Client: The site I care about features a target phenylalanine that a binder strand and helix both lean against. The target is the autoproteolytic subunit of translesion error-prone DNA polymerase V from Leptospira.

Target sequence: MDFRKNQNHSFSSKLNLDRVYPFINSVRAGFPSPANEYLEGVINPLDLLLKNPDSSFFARVLGDSMKDVFVRNDDLLIIDRSLEPRNGNVVVCTLGGTFLTKILRVEGKKWTLVSGNPNYPPIPITRENEFELWGVGAWSCHNLLGGGWGGVRSR

Starting 65-residue minibinder: VRRIELDGGLIELVELPNGDIVIAVHFGPDDVLIFYFTRRAWERLSPEERERLIAAAERQLEEHR

This is the structural model for those sequences.
Amino acid sequence: MDFRKNQNHSFSSKLNLDRVYPFINSVRAGFPSPANEYLEGVINPLDLLLKNPDSSFFARVLGDSMKDVFVRNDDLLIIDRSLEPRNGNVVVCTLGGTFLTKILRVEGKKWTLVSGNPNYPPIPITRENEFELWGVGAWSCHNLLGGGWGGVRSR
Amino acid sequence: VRRIELDGGLIELVELPNGDIVIAVHFGPDDVLIFYFTRRAWERLSPEERERLIAAAERQLEEHR
């Protein structure tokens, strides 16, 4: 039995989606506030990350083509299919039948896919490209403890 | 679990017990592209969109070589 496939899920199922947590909304520059002013309410952290859960999906980032926009290999990318794309958004799409994560540049009716890496030229979106938008990237989450999607990794 | 074996790679489509859908595209043991859809997000995809997603995963695996 290969336990590694069954043990490498990237999401913990222990987080209660309806649970709220104490939240400090902001810490203002300047004089310290009393501690009770930092307790501004409660939050379910998934409400911050997952604004439209019925229209969102997640992807594990593979490769480094987007590192200049802080989307790194093995990050959790949260993609929202309900958002209208705007200039400057990170988008997940297919082009020529394969997946890309790129920055969308919008200039009037002209759309161009741009990477944060100068070795990748801009790609104008045309009918011949077979472009399909899969969604707008809302969040990129990087695991600072290593291990990527919560699995133990040999590194 | 639906598995699509290609020369040099594997695509797994897994329905989890809670109804969520995972698509794993295995280029190698530690080189895996993963998509995770909640049950509701998956249900909002048309059958045609689901087929295009799988086809794109297949093509990406083939072009990885």

How do they meet?

Consultant: That phenylalanine is target F99. The binder's fourth strand pairs with the backbone of target F58 and R60, its first helix meets target D54, and its second helix lies across target F99 and W134. Every structure and binding change here is a computational prediction, not an observation.

Client: The first candidate has Y36->Q, L45->R and Q60->N. Binder Y36 contacts target F11 and F58, loop residue L45 meets target R81, and Q60 touches target T98 and hydrogen-bonds to the F99 backbone. Do these replacements weaken binding?

Consultant: Yes, predicted binding is far weaker, so the start remains the running best. The binder cannot be placed reliably. Losing two hydrophobic side chains may hurt, but no single replacement can be blamed.

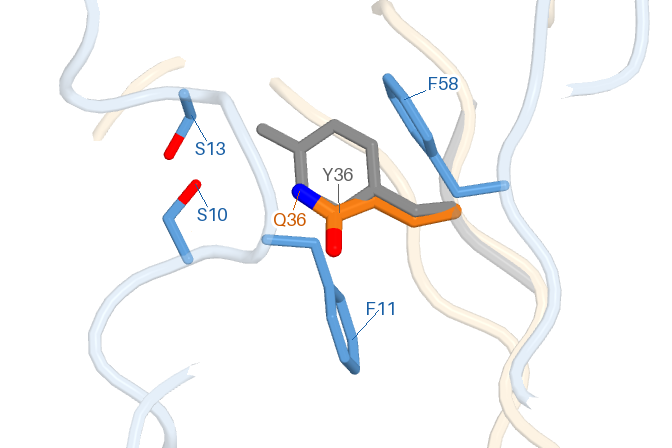
Y36->Q near target F11 and F58, with the old side chain gray, the new one orange and target residues blue. Dashes in these pictures mark polar contacts in a single prediction; the description keeps to bonds found in a majority of the models.

Client: Next are D31->Q and T38->D. On the fourth strand, binder D31 grazes target L62, while loop residue T38 grazes target P53 and S56. How does this stack up against the running best?

Consultant: Roughly level in the prediction, and neither is kept. Q31 only brushes target L62 through S65, and D38 sits near the like-charged target D54. Neither appears to add a useful grip.

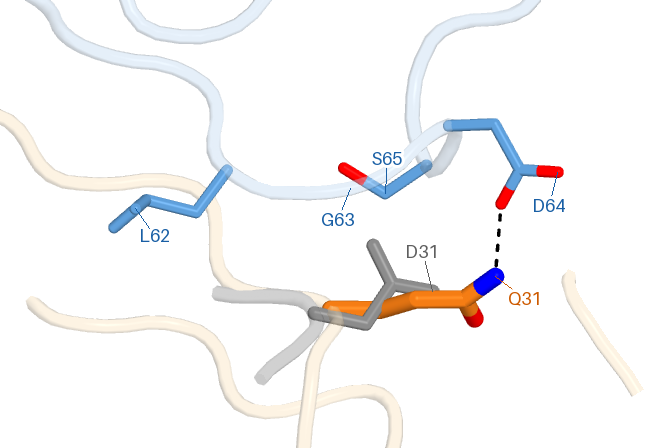
D31->Q beside target L62 through S65, with the old binder laid onto the new pose.

Client: Consider Y36->W at target F11 and F58, Q60->T at target T98 and F99, and E48->D, which has no steady partner. Should they go into affinity maturation?

Consultant: Yes, they are predicted to boost binding, and this becomes the running best. The pose shifts. W36 keeps its contact and backbone pairing with target F58 but leaves F11, T60 keeps the bond to target F99, and D48 stays unengaged. Binder E63 now meets target T98. The gain may reflect the new seating, though no replacement is isolated.

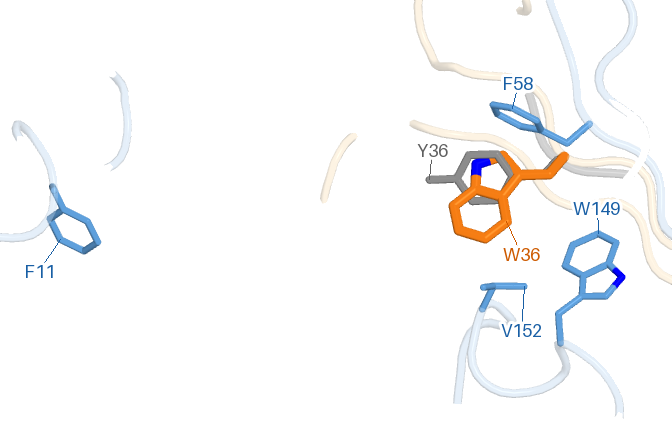
Y36->W among target F11, F58, W149 and V152.

Client: Now take L16->V, L53->I and E63->K. Binder L16 has no steady contact, while on the second helix L53 rests against target F99 and W134, and E63 against target T98. Is this a weaker or stronger partner?

Consultant: Weaker, by prediction, so it is dropped. I53 and K63 keep the same partners, and V16 has none. Binder E49 gains target W134, while binder R59 loses target T98. Isoleucine branches close to the backbone and may suit this helix less well, but the contacts give no clear explanation.

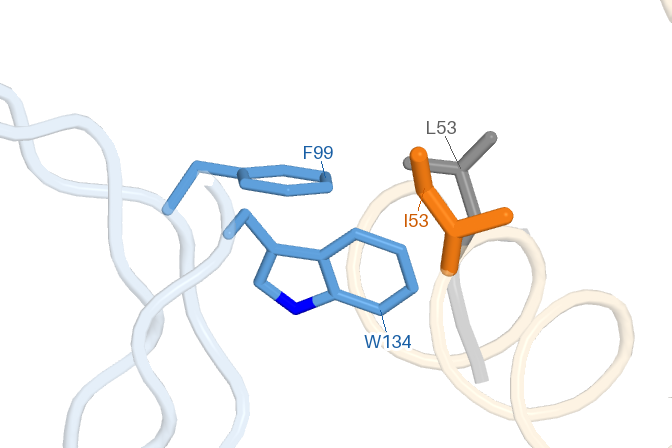
L53->I against target F99 and W134.

Client: Binder R44 hydrogen-bonds to the backbone of target D54, and binder A56 sits against target F99. True or false: with R44->S and A56->T, binding is looser than for the running best.

Consultant: True, modelled binding is looser, and neither is kept. S44 only skims target D54 and R81, while T56 reaches target T94, T98 and F99. The pose shifts, and binder V32 loses its hydrogen bond to target R60. Either the lost arginine or the added bulk could be responsible.

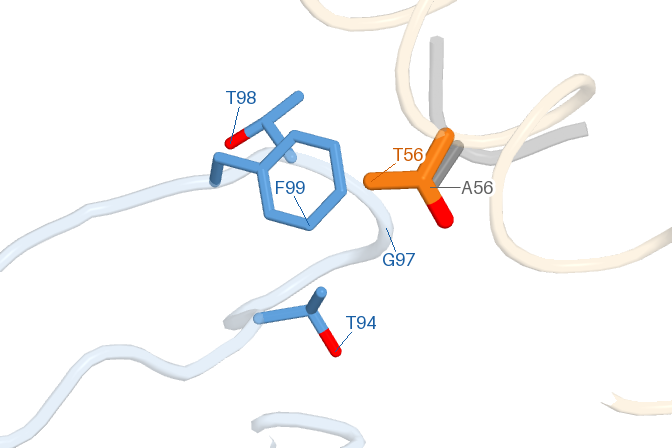
A56->T beside target T94, G97, T98 and F99.

Client: Another candidate pairs A55->E, at a position without steady contact, with A56->S, against target F99. Briefly, how does it fare?

Consultant: About equally in predicted binding, so the running best stands. E55 finds no partner. S56 still touches target F99 and adds a hydrogen bond to the target G97 backbone. Serine seems small enough to fit, and its bond may merely repay the cost of shedding water.

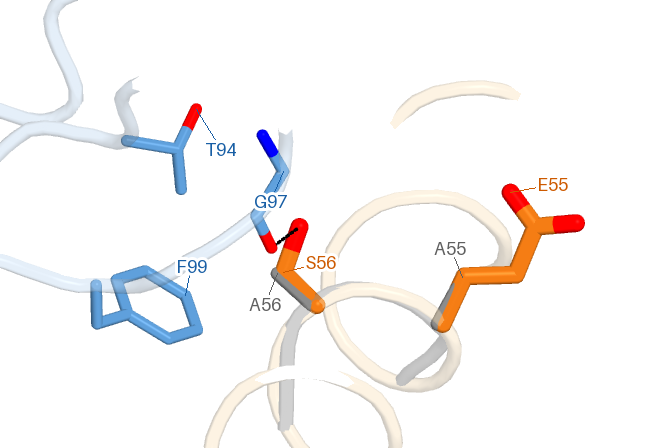
A56->S and A55->E, with target T94, G97 and F99.

Client: Binder D31 grazes target L62, F37 lies against target F57, and R40 forms a salt bridge with target D54. Do D31->R, F37->H and R40->H make a weaker binder?

Consultant: Yes, far weaker as computed, and they are discarded. No dependable pose emerges. Histidine is more polar than phenylalanine and usually uncharged, so it plausibly compromises both the aromatic contact and the salt bridge. R31 may also contribute.

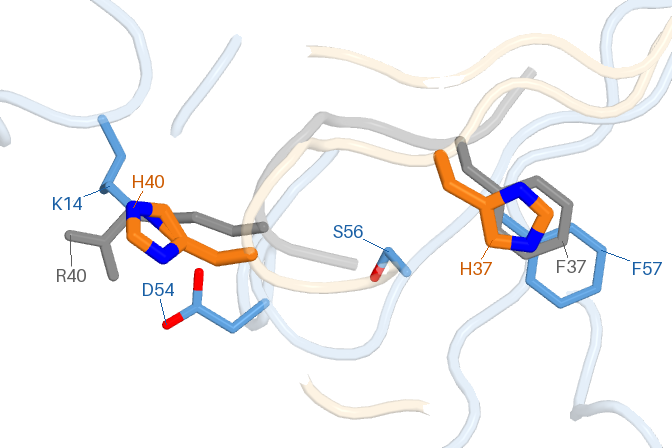
R40->H and F37->H near target K14, D54, S56 and F57.

Client: On the fourth strand, the backbone of binder V32 bonds to target R60, and W36 pairs with and touches target F58. How does V32->K with W36->Y compare with the running best?

Consultant: It comes out ahead in predicted binding and becomes the running best. K32 lies against target L62 and pairs with its backbone, while the restored Y36 holds target F58. In the shifted pose, binder F27 moves from target L62 to S65 and M66, and binder D31 meets target G63. Longer strand pairing probably helps, though the two replacements cannot be separated.

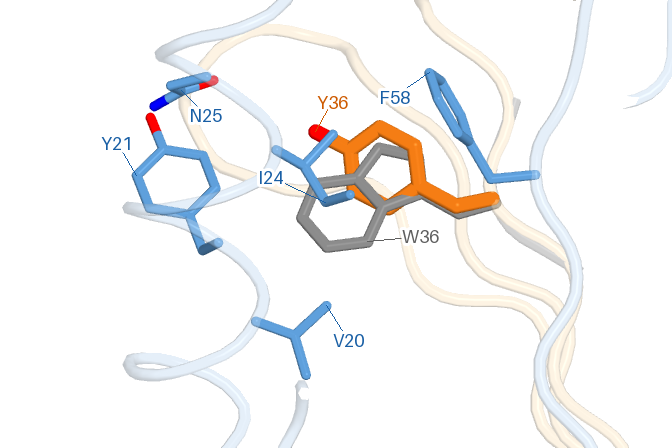
W36->Y near target Y21, I24 and F58, with the old binder laid onto the new pose.

Client: On the second helix, binder A57 just brushes target F99, and E63 contacts target T98. Do A57->S and E63->A belong in affinity maturation?

Consultant: Yes, they are expected to improve binding, giving a new running best. S57 and A63 only skim those same partners. However, the pose shifts, and binder H64 settles against target M66 and V69. The benefit may therefore be indirect, through better seating of the helix end.

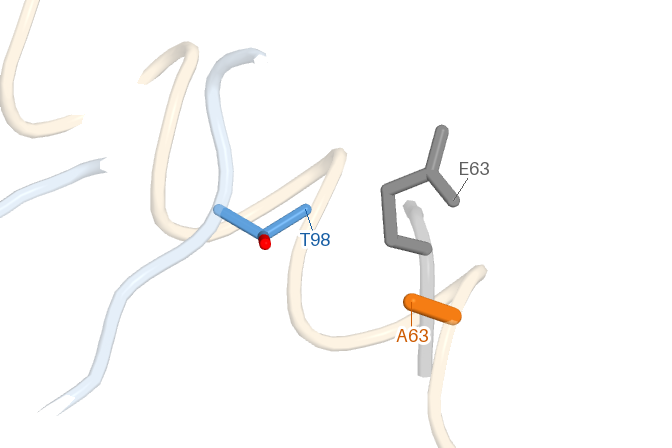
E63->A beside target T98.

Client: Binder D31 now touches target G63 and hydrogen-bonds to both backbone and side chain of target S65. Binder R52 forms a salt bridge with target E132. Do D31->M and R52->Y give a weaker or stronger partner?

Consultant: A much weaker one, the prediction says, so both are dropped. M31 touches target S65 without hydrogen bonds. Y52 bonds to target T94 and contacts target W134, but the salt bridge is gone. The new contacts apparently cannot replace the lost polar ones.

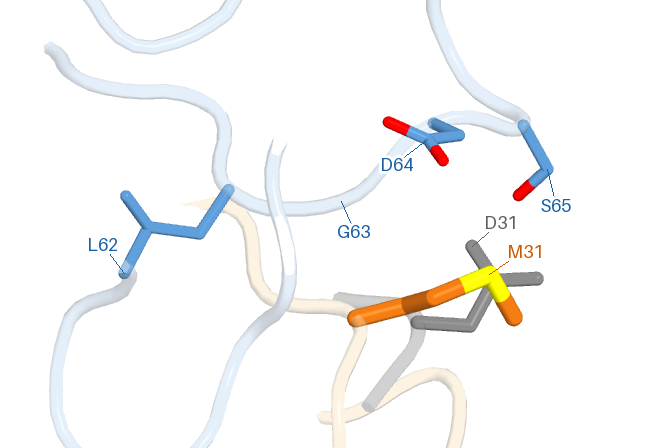
D31->M beside target L62, G63, D64 and S65.

Client: Take D31->V, at that same target S65 contact, and I34->F, where the binder backbone pairs with target R60. True or false: this binds less tightly than the running best.

Consultant: True, far less tightly as modelled, and it is set aside. F34 keeps the pairing and contacts target R60, L76 and W149, while the V31 backbone bonds to target R60. But the pose shifts, binder K32 unpairs from target L62, and binder F27 leaves target S65 and M66. Releasing that loop likely outweighs the added aromatic contact.

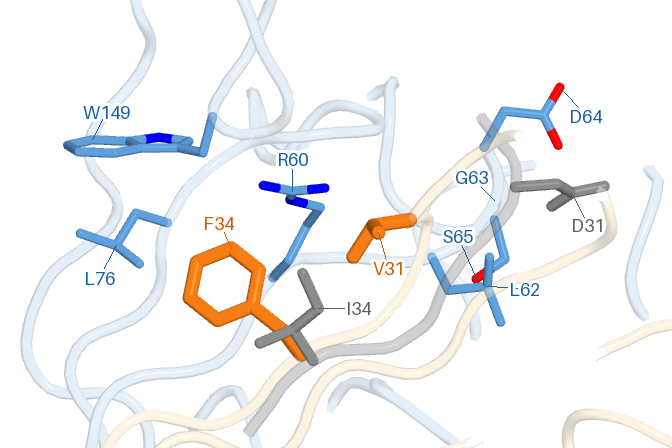
I34->F and D31->V, with target R60, L62, S65, L76 and W149.

Client: Binder A56 faces target F99, while H64 touches target M66 and V69 and bonds to the target S65 backbone. How do A56->H and H64->D fare?

Consultant: Far worse in predicted binding, with no trustworthy placement, so neither is kept. A ring may be too large where alanine and serine fit, and aspartate would be a poor match for the hydrophobic target M66 and V69.

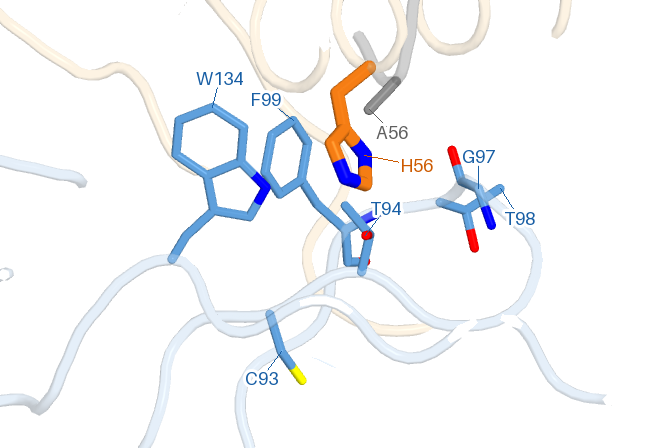
A56->H near target T94, F99 and W134, with the variant laid onto the earlier design's pose.

Client: What about R44->Y, where the binder touches target D54, together with H64->N, at target S65, M66 and V69? Is binding weaker?

Consultant: Yes, the computed drop is large, and the running best stays. Y44 still meets target D54, but N64 has no steady contact. As the pose shifts, binder F27 loses target S65 and M66, and binder D31 loses target G63. This suggests the histidine helps secure that loop, although Y44 could share the blame.

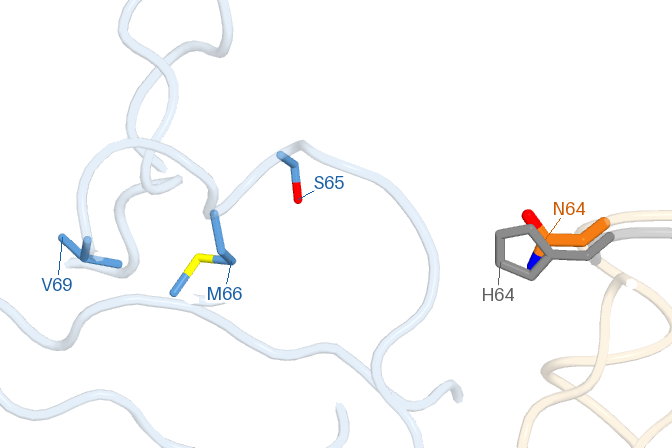
H64->N near target S65, M66 and V69.

Client: In the binder's loops, D30 grazes target L62 and G63, and L45 rests against target R81. How does D30->V with L45->Y stack up?

Consultant: Far behind the running best in the prediction, so it is dropped. V30 only brushes target R60, and Y45 retains target R81. The pose shifts, again costing those contacts of binder F27 and D31. A changed turn or the bulkier ring might displace the binder, but the contacts cannot say which.

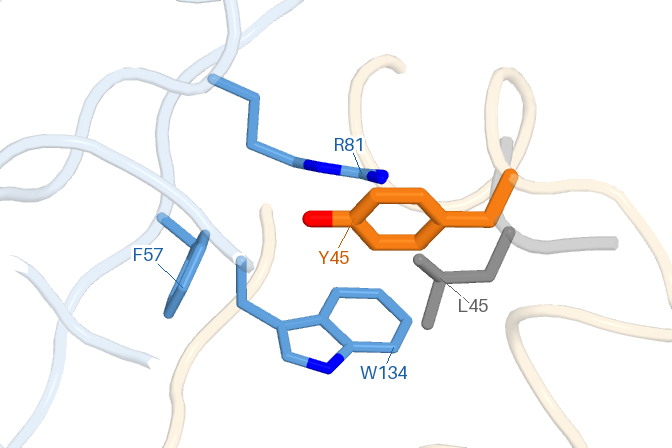
L45->Y among target F57, R81 and W134.

Client: Binder D31 holds target G63 and S65, L53 meets target F99 and W134, and A63 skims target T98. Should D31->Y, L53->E and A63->Y go forward?

Consultant: No, they are predicted to undermine binding severely, and the pose is unresolved. Plausible causes are a charge pushed against two aromatic rings and the loss of aspartate's hydrogen bonds.

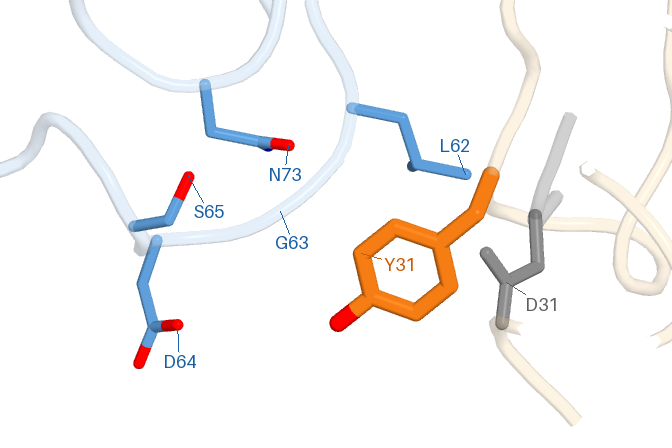
D31->Y near target L62 through S65 and N73.

Client: Binder D20 has no steady partner, F35 nestles among target F57, A59 and F99, and R52 pairs with target E132. Is a candidate with D20->E, F35->Y and R52->A weaker or stronger?

Consultant: Much weaker, as predicted, and it is not kept. Without a reliable pose, I can only infer that a hydroxyl is unwelcome in that hydrophobic pocket, that the salt bridge is missed, or both.

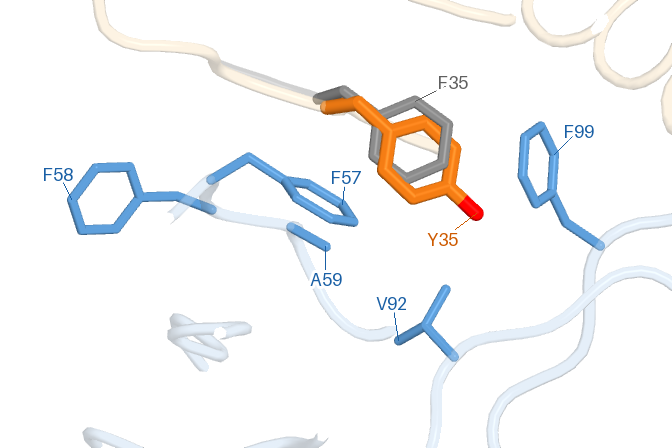
F35->Y among target F57, A59, V92 and F99.

Client: Which design is best overall?

Consultant: The one carrying V32->K, E48->D, A57->S, Q60->T and E63->A, with position 36 back to tyrosine. Its predicted binding is far better than the start's, and its interface is confidently modelled.

Final sequence: VRRIELDGGLIELVELPNGDIVIAVHFGPDDKLIFYFTRRAWERLSPDERERLIAASERTLEAHR

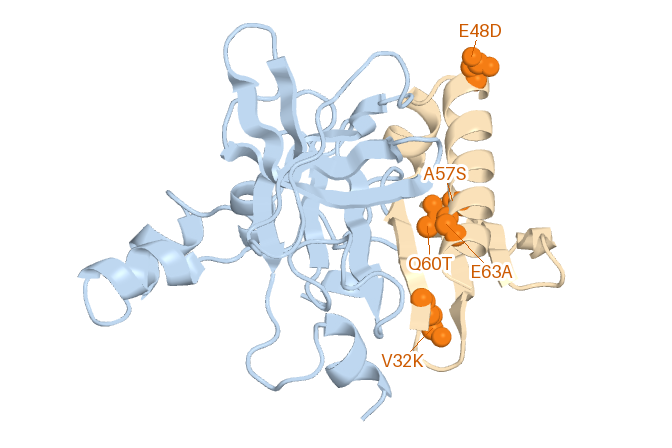
The final complex, target pale blue and binder pale orange, with side chains that differ from the start as orange spheres.

Client: So what does this target want from a binder?

Consultant: The predictions favor a strand whose positions 32, 34 and 36 pair with the backbone of target L62, R60 and F58. They favor hydrophobic binder F35, F37 and L53 over the patch formed by target F57, F99 and W134, with alanine or serine at 56 and T60 bonding to the target F99 backbone. Around that core, binder R40, E49 and R52 complement the charges of target D54, R81 and E132. They also favor holding the target loop around S65 and M66 with a hydrogen-bonding aspartate at binder 31 and the rings of binder F27 and H64.

They disfavor polar or charged groups at binder 35, 37 and 53, bulk at 56, lost salt bridges, and changes that loosen the hold on that loop, even when contacts appear elsewhere. Because the replacements come in groups, each preference remains an inference.